# Designing a minibinder against ribosomal protein uS5

The target is small ribosomal subunit protein uS5 from Legionella pneumophila.

Target sequence: MSFDELPKSDGYQEKLVSVTRTAKVVKGGRVFGFAVLVVVGDGKGKVGFGRGKAREVPIAIQKAMDQAKKNMVYIPLSGTTIFHEITWNYGASKVFMKPASEGTGIIAGGAMRAVLEVLGVQNILAKSIGSTNPSNIVRATIGALTHIGTPDYVAAKRGKTVEEVMAG

Starting binder sequence: DIDGYEVLYFSGIRLDKDGNPIIIVIFYNERLGISIELIFQINGKEFRLVDMKVRGESAIDPETVLKIVERAKELVREYLRRQ

Structure prediction before any mutation:
């Protein structure tokens, strides 16, 4: 239960989402390696993802973790959840996320769950539809999260007060 | 064990579908329901990790994966040294 909550040496949580064997056709045959996808977050609204390719898994993992830490974004959270529901597409993947009340937990498939866990969400309903490609699911999830607006942000964008936006 | 993962299976030398000598090592975490299968291609006393299959619903701590790979390599190395 609590292993995901163990102390982090640099304040980041990391999750390896997928490892796949790769093959590259070159003169004289094939070269095999590994492609790795990781997600990284601070548990407080920062999240990133990275991919790495190498002939050996440890090297692929290190490359992926380095990339993820260099390309992080901040997601404003509503306490332990997101501000509003959202549907978002990336490639053949579609994701849906809906805020949930305290005590619900993260109800999500593996790739989406990994993103939400490292981000620091504790209560959410999330679903992916279409492609099972973990890279597309991670990109769609983070894409959706970056397009969730706070009430203040939405009001500012529309030239209205927060009360006008909330009233509908 | 390593972060709750224990060796579930060690094949010794087997042949894959193409006739190549391999060793399969499987680690399993009972609490998480995650298995990690590592496949090493063997050439005499040398070996190389050529495939890894993760089964289960949860993503894994990358540091745990690194530890498991190193432990699997140690097991294969010792096995081959005794042959």
């Amino acid at each position: 239960m609590s292993f995901d909550e163990l102390p982090k040496s640099d304040g980041y949580q990391e999750k390896l989402v997928s490892v796949t064997r790769t093959a590259k056709v070159v003169k004289g045959g094939r070269v095999f390696g590994f492609a790795v996808l990781v997600v990284v977050g601070d548990g407080k609204g920062k999240v990133g993802f990275g991919r790495g390719k190498a002939r050996e898994v440890p090297i692929a993992i290190q490359k992926a973790m380095d990339q993820a830490k260099k390309n992080m974004v901040y997601i404003p959270l509503s306490g332990t959840t997101i501000f509003h529901e959202i549907t978002w597409n990336y490639g053949a993947s579609k994701v849906f996320m809906k805020p949930a009340s305290e005590g619900t937990g993260i109800i999500a498939g593996g790739a989406m769950r990994a993103v939400l866990e490292v981000l620091g969400v504790q209560n959410i309903l999330a679903k992916s539809i279409g492609s099972t490609n973990p890279s597309n699911i991670v990109r769609a999830t983070i894409g959706a999260l970056t397009h969730i607006g706070t009430p203040d942000y939405v009001a500012a964008k529309r030239g209205k007060t927060v009360e006008e936006v909330m009233a509908g | 064990d390593i972060d709750g993962y224990e060796v579930l299976y060690f094949s010794g030398i087997r042949l894959d579908k193409d006739g190549n000598p391999i060793i399969i090592v499987i680690f399993y975490n009972e609490r998480l329901g995650i298995s990690i299968e590592l496949i090493f291609q063997i050439n005499g006393k040398e070996f190389r990790l050529v495939d890894m299959k993760v089964r289960g619903e949860s993503a894994i701590d990358p540091e745990t994966v690194l530890k498991i790979v190193e432990r699997a390599k140690e097991l294969v190395r010792e096995y081959l040294r005794r042959q």

Every structure and outcome here comes from computational prediction, and none has been confirmed by experiment.

## Round 1: D51E

Problem: The starting design is the current lead. Does D51E, which lengthens an acidic side chain on the binder's fifth strand, improve on it?

Solution: The variant ranks lower. Glutamate keeps the charge and adds reach, but neither design has a reliable placement on the target, so no contact explains the result.

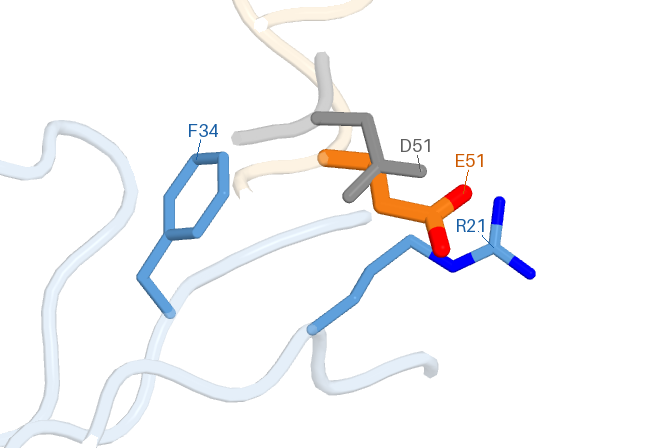
D51E near target Arg21 and Phe34, with the old side chain in gray, the new one in orange and target residues in blue. Throughout, dashed lines are the polar contacts of just the one model drawn; the text goes by what most predictions agree on, which may be fewer bonds.

## Round 2: M52F/L66M

Problem: M52F/L66M puts an aromatic ring on the binder's fifth strand and a more flexible side chain on its first helix. How does the pair fare?

Solution: It underperforms in silico. Both sites stay hydrophobic while changing shape. The docking remains uncertain, and neither change can be blamed individually.

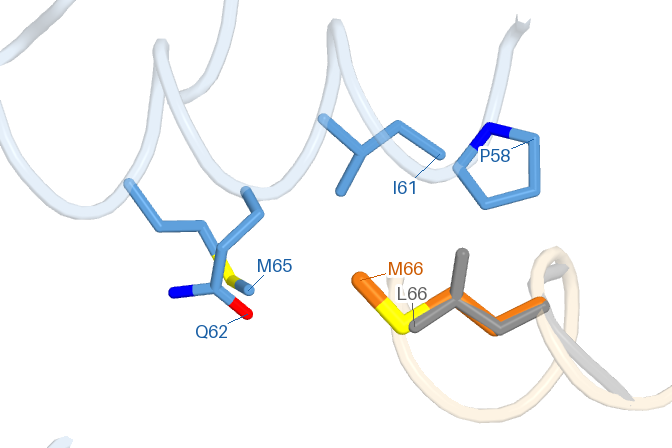
L66M with target Pro58, Ile61, Gln62 and Met65.

## Round 3: I60Y

Problem: Binder Ile60 lies in the loop leading into the first helix. What does I60Y do?

Solution: It brings a predicted loss. A branched aliphatic side chain gives way to a larger ring with a hydroxyl group, and the binder still has no settled position on the target.

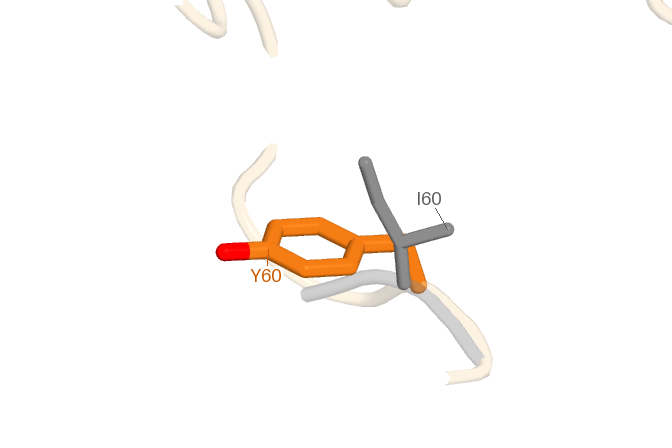
I60Y, with the old binder laid onto the new pose and no target residue close enough to draw.

## Round 4: L66W

Problem: Does the binder's first helix benefit from the much larger side chain of L66W?

Solution: No, the design ranks lower. Tryptophan offers more surface to bury than leucine but needs more room. Without a trustworthy pose, there is no telling whether crowding is the cause.

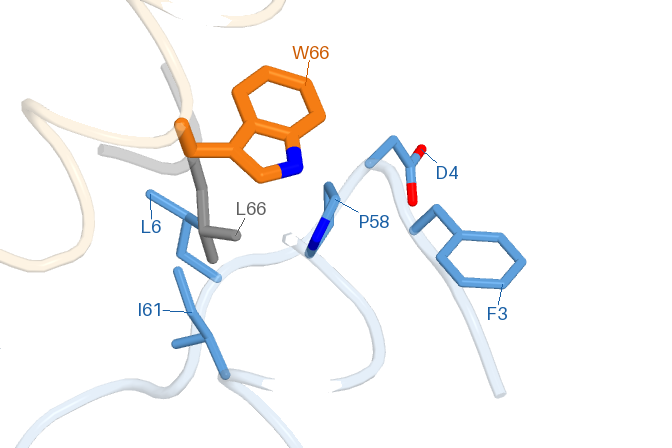
L66W with target Phe3, Asp4, Leu6, Pro58 and Ile61.

## Round 5: A59S

Problem: A59S adds a hydroxyl group to a small residue in the binder's loop. Does that help?

Solution: The variant underperforms the current lead in silico. Serine can form side-chain hydrogen bonds that alanine cannot, but the complex is too uncertain to identify a partner.

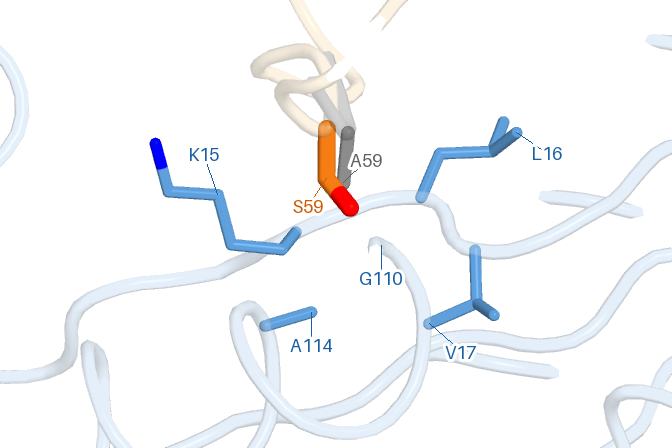
A59S with target Lys15, Leu16, Val17, Gly110 and Ala114.

## Round 6: K73L

Problem: What happens when K73L trades a positive charge on the binder's first helix for a hydrophobic group?

Solution: The ranking is about the same, and the current lead stays. Both residues suit a helix, and neither gives a well-defined interface.

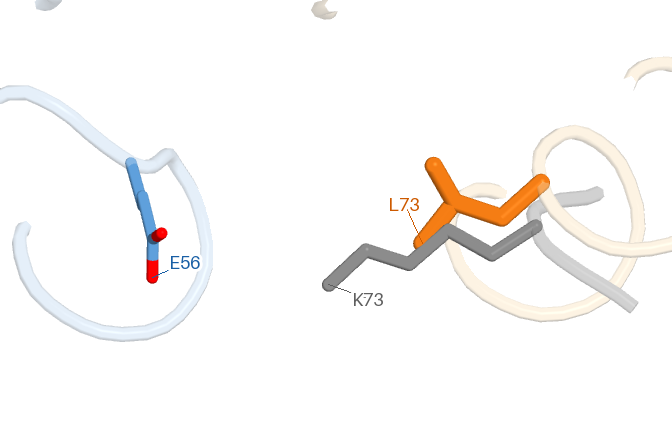
K73L with target Glu56.

## Round 7: A59M/K73G

Problem: A59M/K73G lengthens a side chain in the binder's loop and removes one from its helix. Where does this rank?

Solution: It is roughly level with the current lead and is not kept. Methionine adds nonpolar surface, while glycine tends to loosen helices. The changes could be neutral or could cancel, and the unresolved docking cannot distinguish the two.

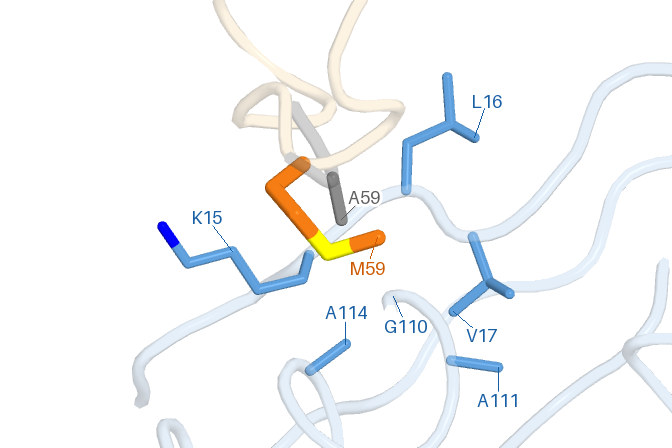
A59M with target Lys15, Leu16, Val17, Gly110, Ala111 and Ala114.

## Round 8: V50D/I60W

Problem: How does the binder respond to V50D/I60W, with an acid on the fifth strand and a bulky ring in the loop?

Solution: The result is a predicted loss, again without a dependable pose. Aspartate generally suits strands less well than valine, and tryptophan echoes the aromatic change of round 3, so either could contribute.

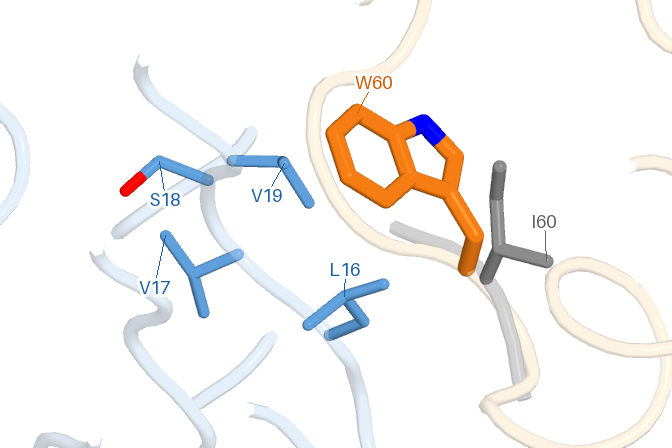
I60W with target Leu16, Val17, Ser18 and Val19.

## Round 9: D51G

Problem: D51G removes the side chain of binder Asp51. Is the fifth strand better off without it?

Solution: The variant ranks lower. No contacts can be assigned reliably, but since glutamate also falls short, the position may prefer the particular size of aspartate.

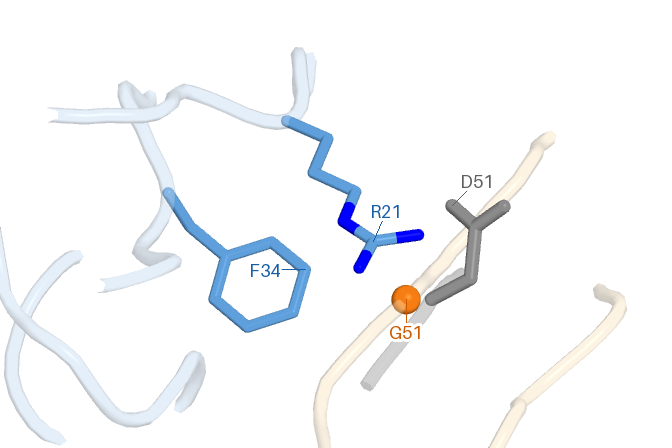
D51G with target Arg21 and Phe34.

## Round 10: A59E

Problem: Does a negative charge in the binder's loop, introduced by A59E, improve the design?

Solution: It underperforms in silico, and its placement stays unclear. Together with the serine result, this suggests that polar side chains are a poor fit at position 59.

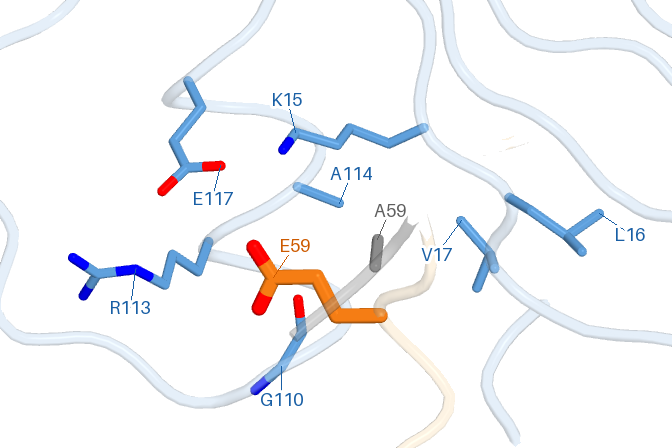
A59E with target residues including Lys15, Leu16, Arg113 and Glu117.

## Round 11: L49W

Problem: L49W enlarges a hydrophobic residue on the binder's fifth strand. What follows?

Solution: A predicted loss follows, leaving the starting design as the current lead. The rigid indole may be harder to accommodate than leucine, though neither pose is certain enough to show it.

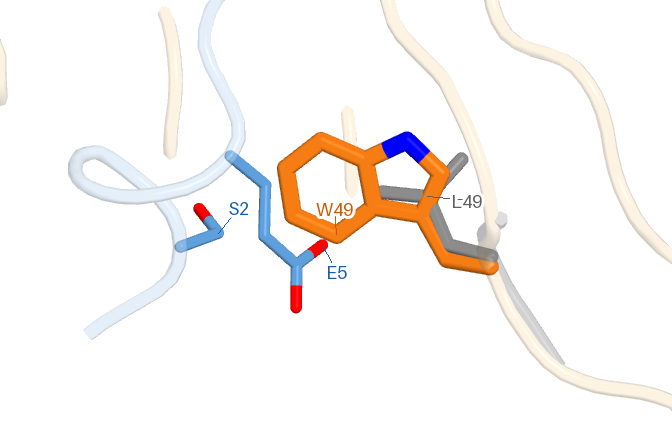
L49W with target Ser2 and Glu5, the old binder laid onto the new pose.

## Round 12: I60P

Problem: I60P places proline in the loop before the binder's first helix. How does it compare with isoleucine?

Solution: It ranks far higher and becomes the current lead. The binder now docks in a defined way, with a backbone hydrogen bond between its Pro60 and target Leu16. Proline has no amide hydrogen, so it takes part through its carbonyl. Its ring restricts backbone rotation and plausibly holds the loop in a shape that pairs with the target strand.

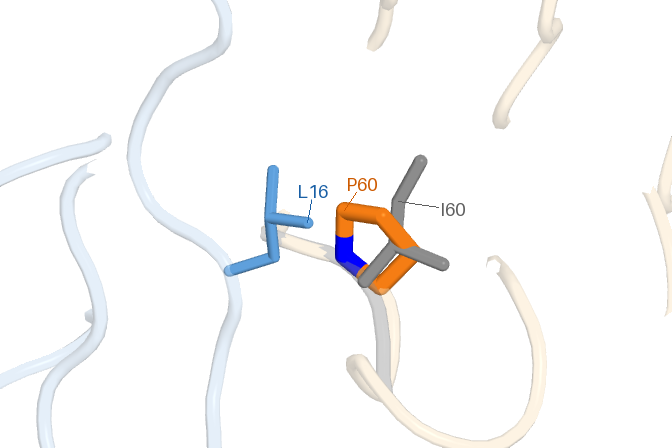
I60P with target Leu16.

## Round 13: V50I

Problem: With Pro60 in place, does the extra carbon of V50I on the binder's fifth strand matter?

Solution: The ranking is essentially unchanged, so Val50 stays. Either side chain only grazes target Arg21 and Phe34.

Elsewhere, binder Leu49 settles against target Phe34, and binder Glu63 against target Lys8. Binder Asp61 gains a salt bridge to target Lys15 and no longer sits near the like charge of target Glu14. These shifts look favorable, yet they yield no clear predicted gain.

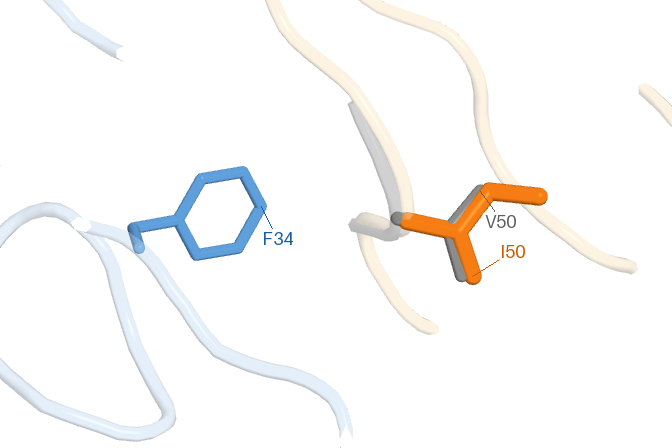
V50I with target Phe34.

## Round 14: E63M

Problem: E63M replaces an acid early in the binder's first helix with a flexible nonpolar residue. What is the effect?

Solution: The variant outperforms the current lead in silico and replaces it. Binder Glu63 lies close to target Glu14, another negative charge, whereas Met63 rests against target Met65. Relief of repulsion and the new hydrophobic contact may both help.

Binder Arg48 also gains a hydrogen bond to the backbone of target Phe32, and binder Pro60 nestles against target Leu16. Binder Pro62 loses contact with target Val38.

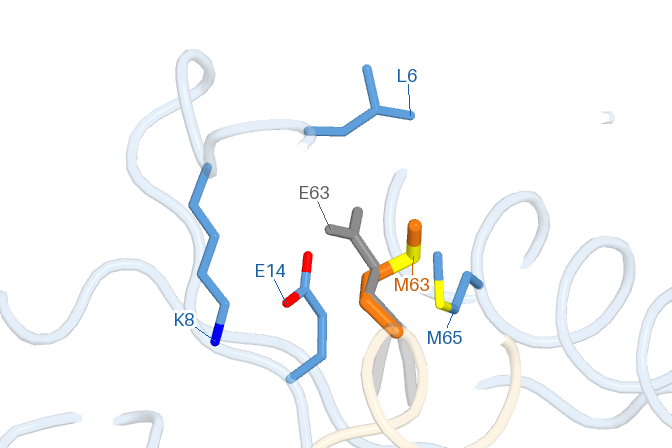
E63M with target Leu6, Lys8, Glu14 and Met65.

## Round 15: D51Y

Problem: Can an aromatic ring improve on the short acid of the binder's fifth strand, as in D51Y?

Solution: No, the predicted loss is large. Binder Asp51 lies against target Arg21, but with tyrosine the binder can no longer be placed reliably. Given the glutamate and glycine results, a compact acid may best match the space and charge beside that arginine.

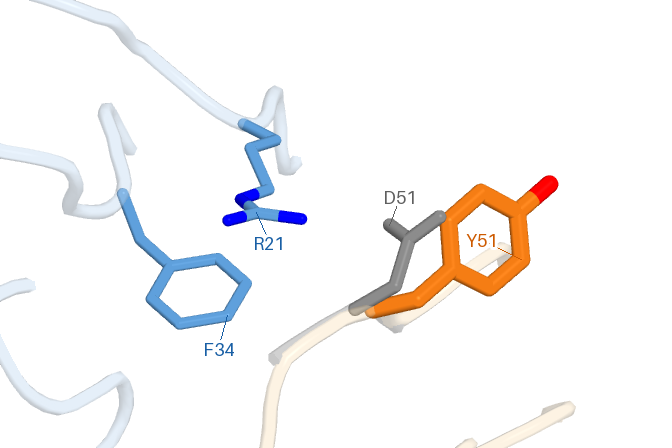
D51Y with target Arg21 and Phe34.

## Round 16: R48D/P62V

Problem: R48D/P62V reverses a charge on the binder's fifth strand and replaces the proline at the start of its first helix. How does the combination rank?

Solution: It ranks far higher and is the new current lead. Binder Arg48 hydrogen-bonds to the backbone of target Phe32 but sits near the positive target Arg55. Asp48 makes no lasting target contact, giving up both the bond and the likely repulsion.

Binder Val62 keeps proline's contacts with target Glu14, Lys15, Leu16 and Met65, and also reaches target Ile61. It adds a backbone hydrogen bond with Glu14, plausibly through the amide hydrogen that proline lacks.

Binder Asp61 switches its salt bridge from target Lys8 to Lys15 and escapes the nearby charge of Glu14, while binder Pro60 loses its packing against Leu16. Neither change is tested alone, so the credit belongs to the pair.

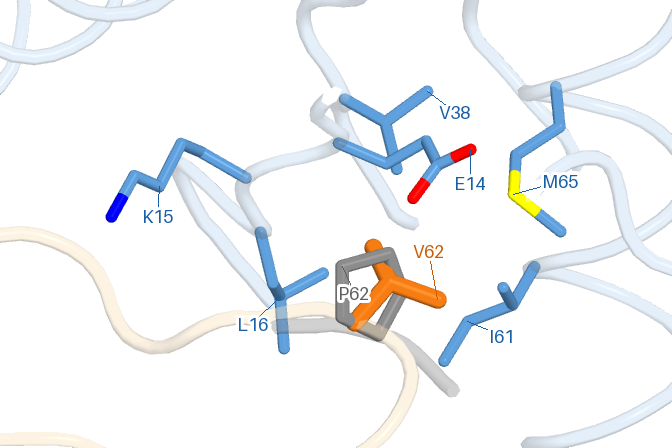
P62V with target Glu14, Lys15, Leu16, Val38, Ile61 and Met65.

## Round 17: P60Y

Problem: Now that nearby residues have changed, what does P60Y do in the binder's loop?

Solution: It underperforms by a wide margin in silico, and Pro60 stays. Tyr60 keeps the backbone hydrogen bond with target Leu16 and adds packing against it, but binder Asp61 loses its salt bridge to target Lys15. That loss, perhaps with a less constrained loop, may outweigh the extra contact.

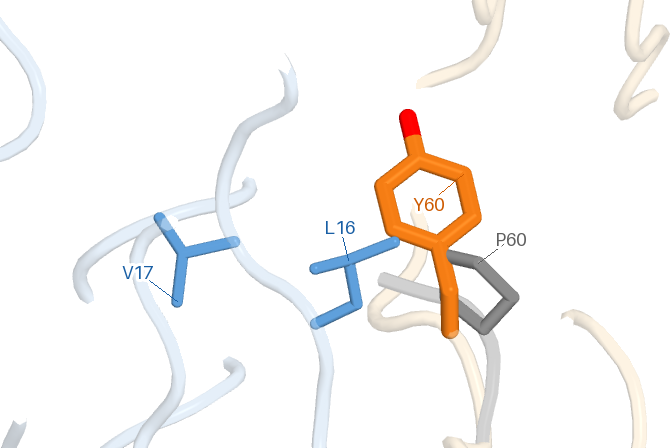
P60Y with target Leu16 and Val17.

## What this target wants from a binder

The best design comes from round 16. It carries R48D/I60P/P62V/E63M and ranks far higher than the start.

Final binder sequence: DIDGYEVLYFSGIRLDKDGNPIIIVIFYNERLGISIELIFQINGKEFDLVDMKVRGESAPDVMTVLKIVERAKELVREYLRRQ

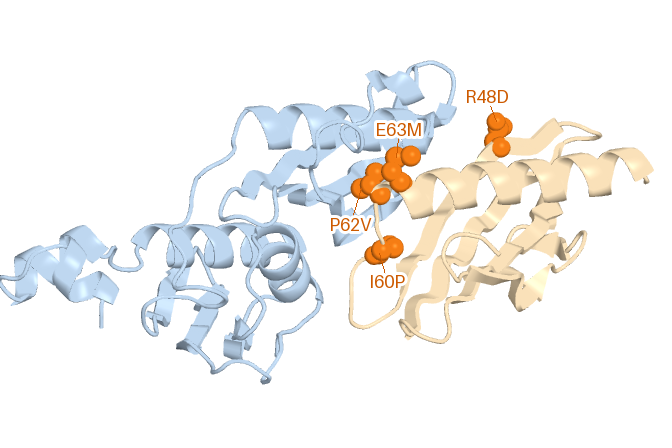
The whole final complex, with the target in pale blue, the binder in pale orange and side chains that differ from the start as orange spheres.

The predictions favor backbone pairing with the target strand from Glu14 to Leu16. On the binder, this means proline at position 60 bonding to Leu16, an acid at 61 to meet Lys15, and a compact hydrophobic residue with a free backbone amide at 62 beside Glu14. The evidence for Val62 comes jointly with R48D.

Nonpolar side chains carry much of the remaining interface. On the binder's helix, Val62 and Val65 cover target Leu16, Val62 also meets target Ile61 and Met65, and Leu66 lies against target Pro58 and Ile61. On the binder's strand, Leu49 contacts target Phe34 and Val57, and Met52 contacts target Val19 and Val57. Between them, binder position 51 favors aspartate against target Arg21.

The predictions also favor keeping like charges apart, as with binder position 63 near target Glu14 and possibly position 48 near target Arg55. They disfavor the polar residues tried at binder position 59, and extra bulk does not pay: every variant with a new aromatic ring at 49, 51, 52, 60 or 66 ranks lower, although the one at 52 is tested only as part of a pair.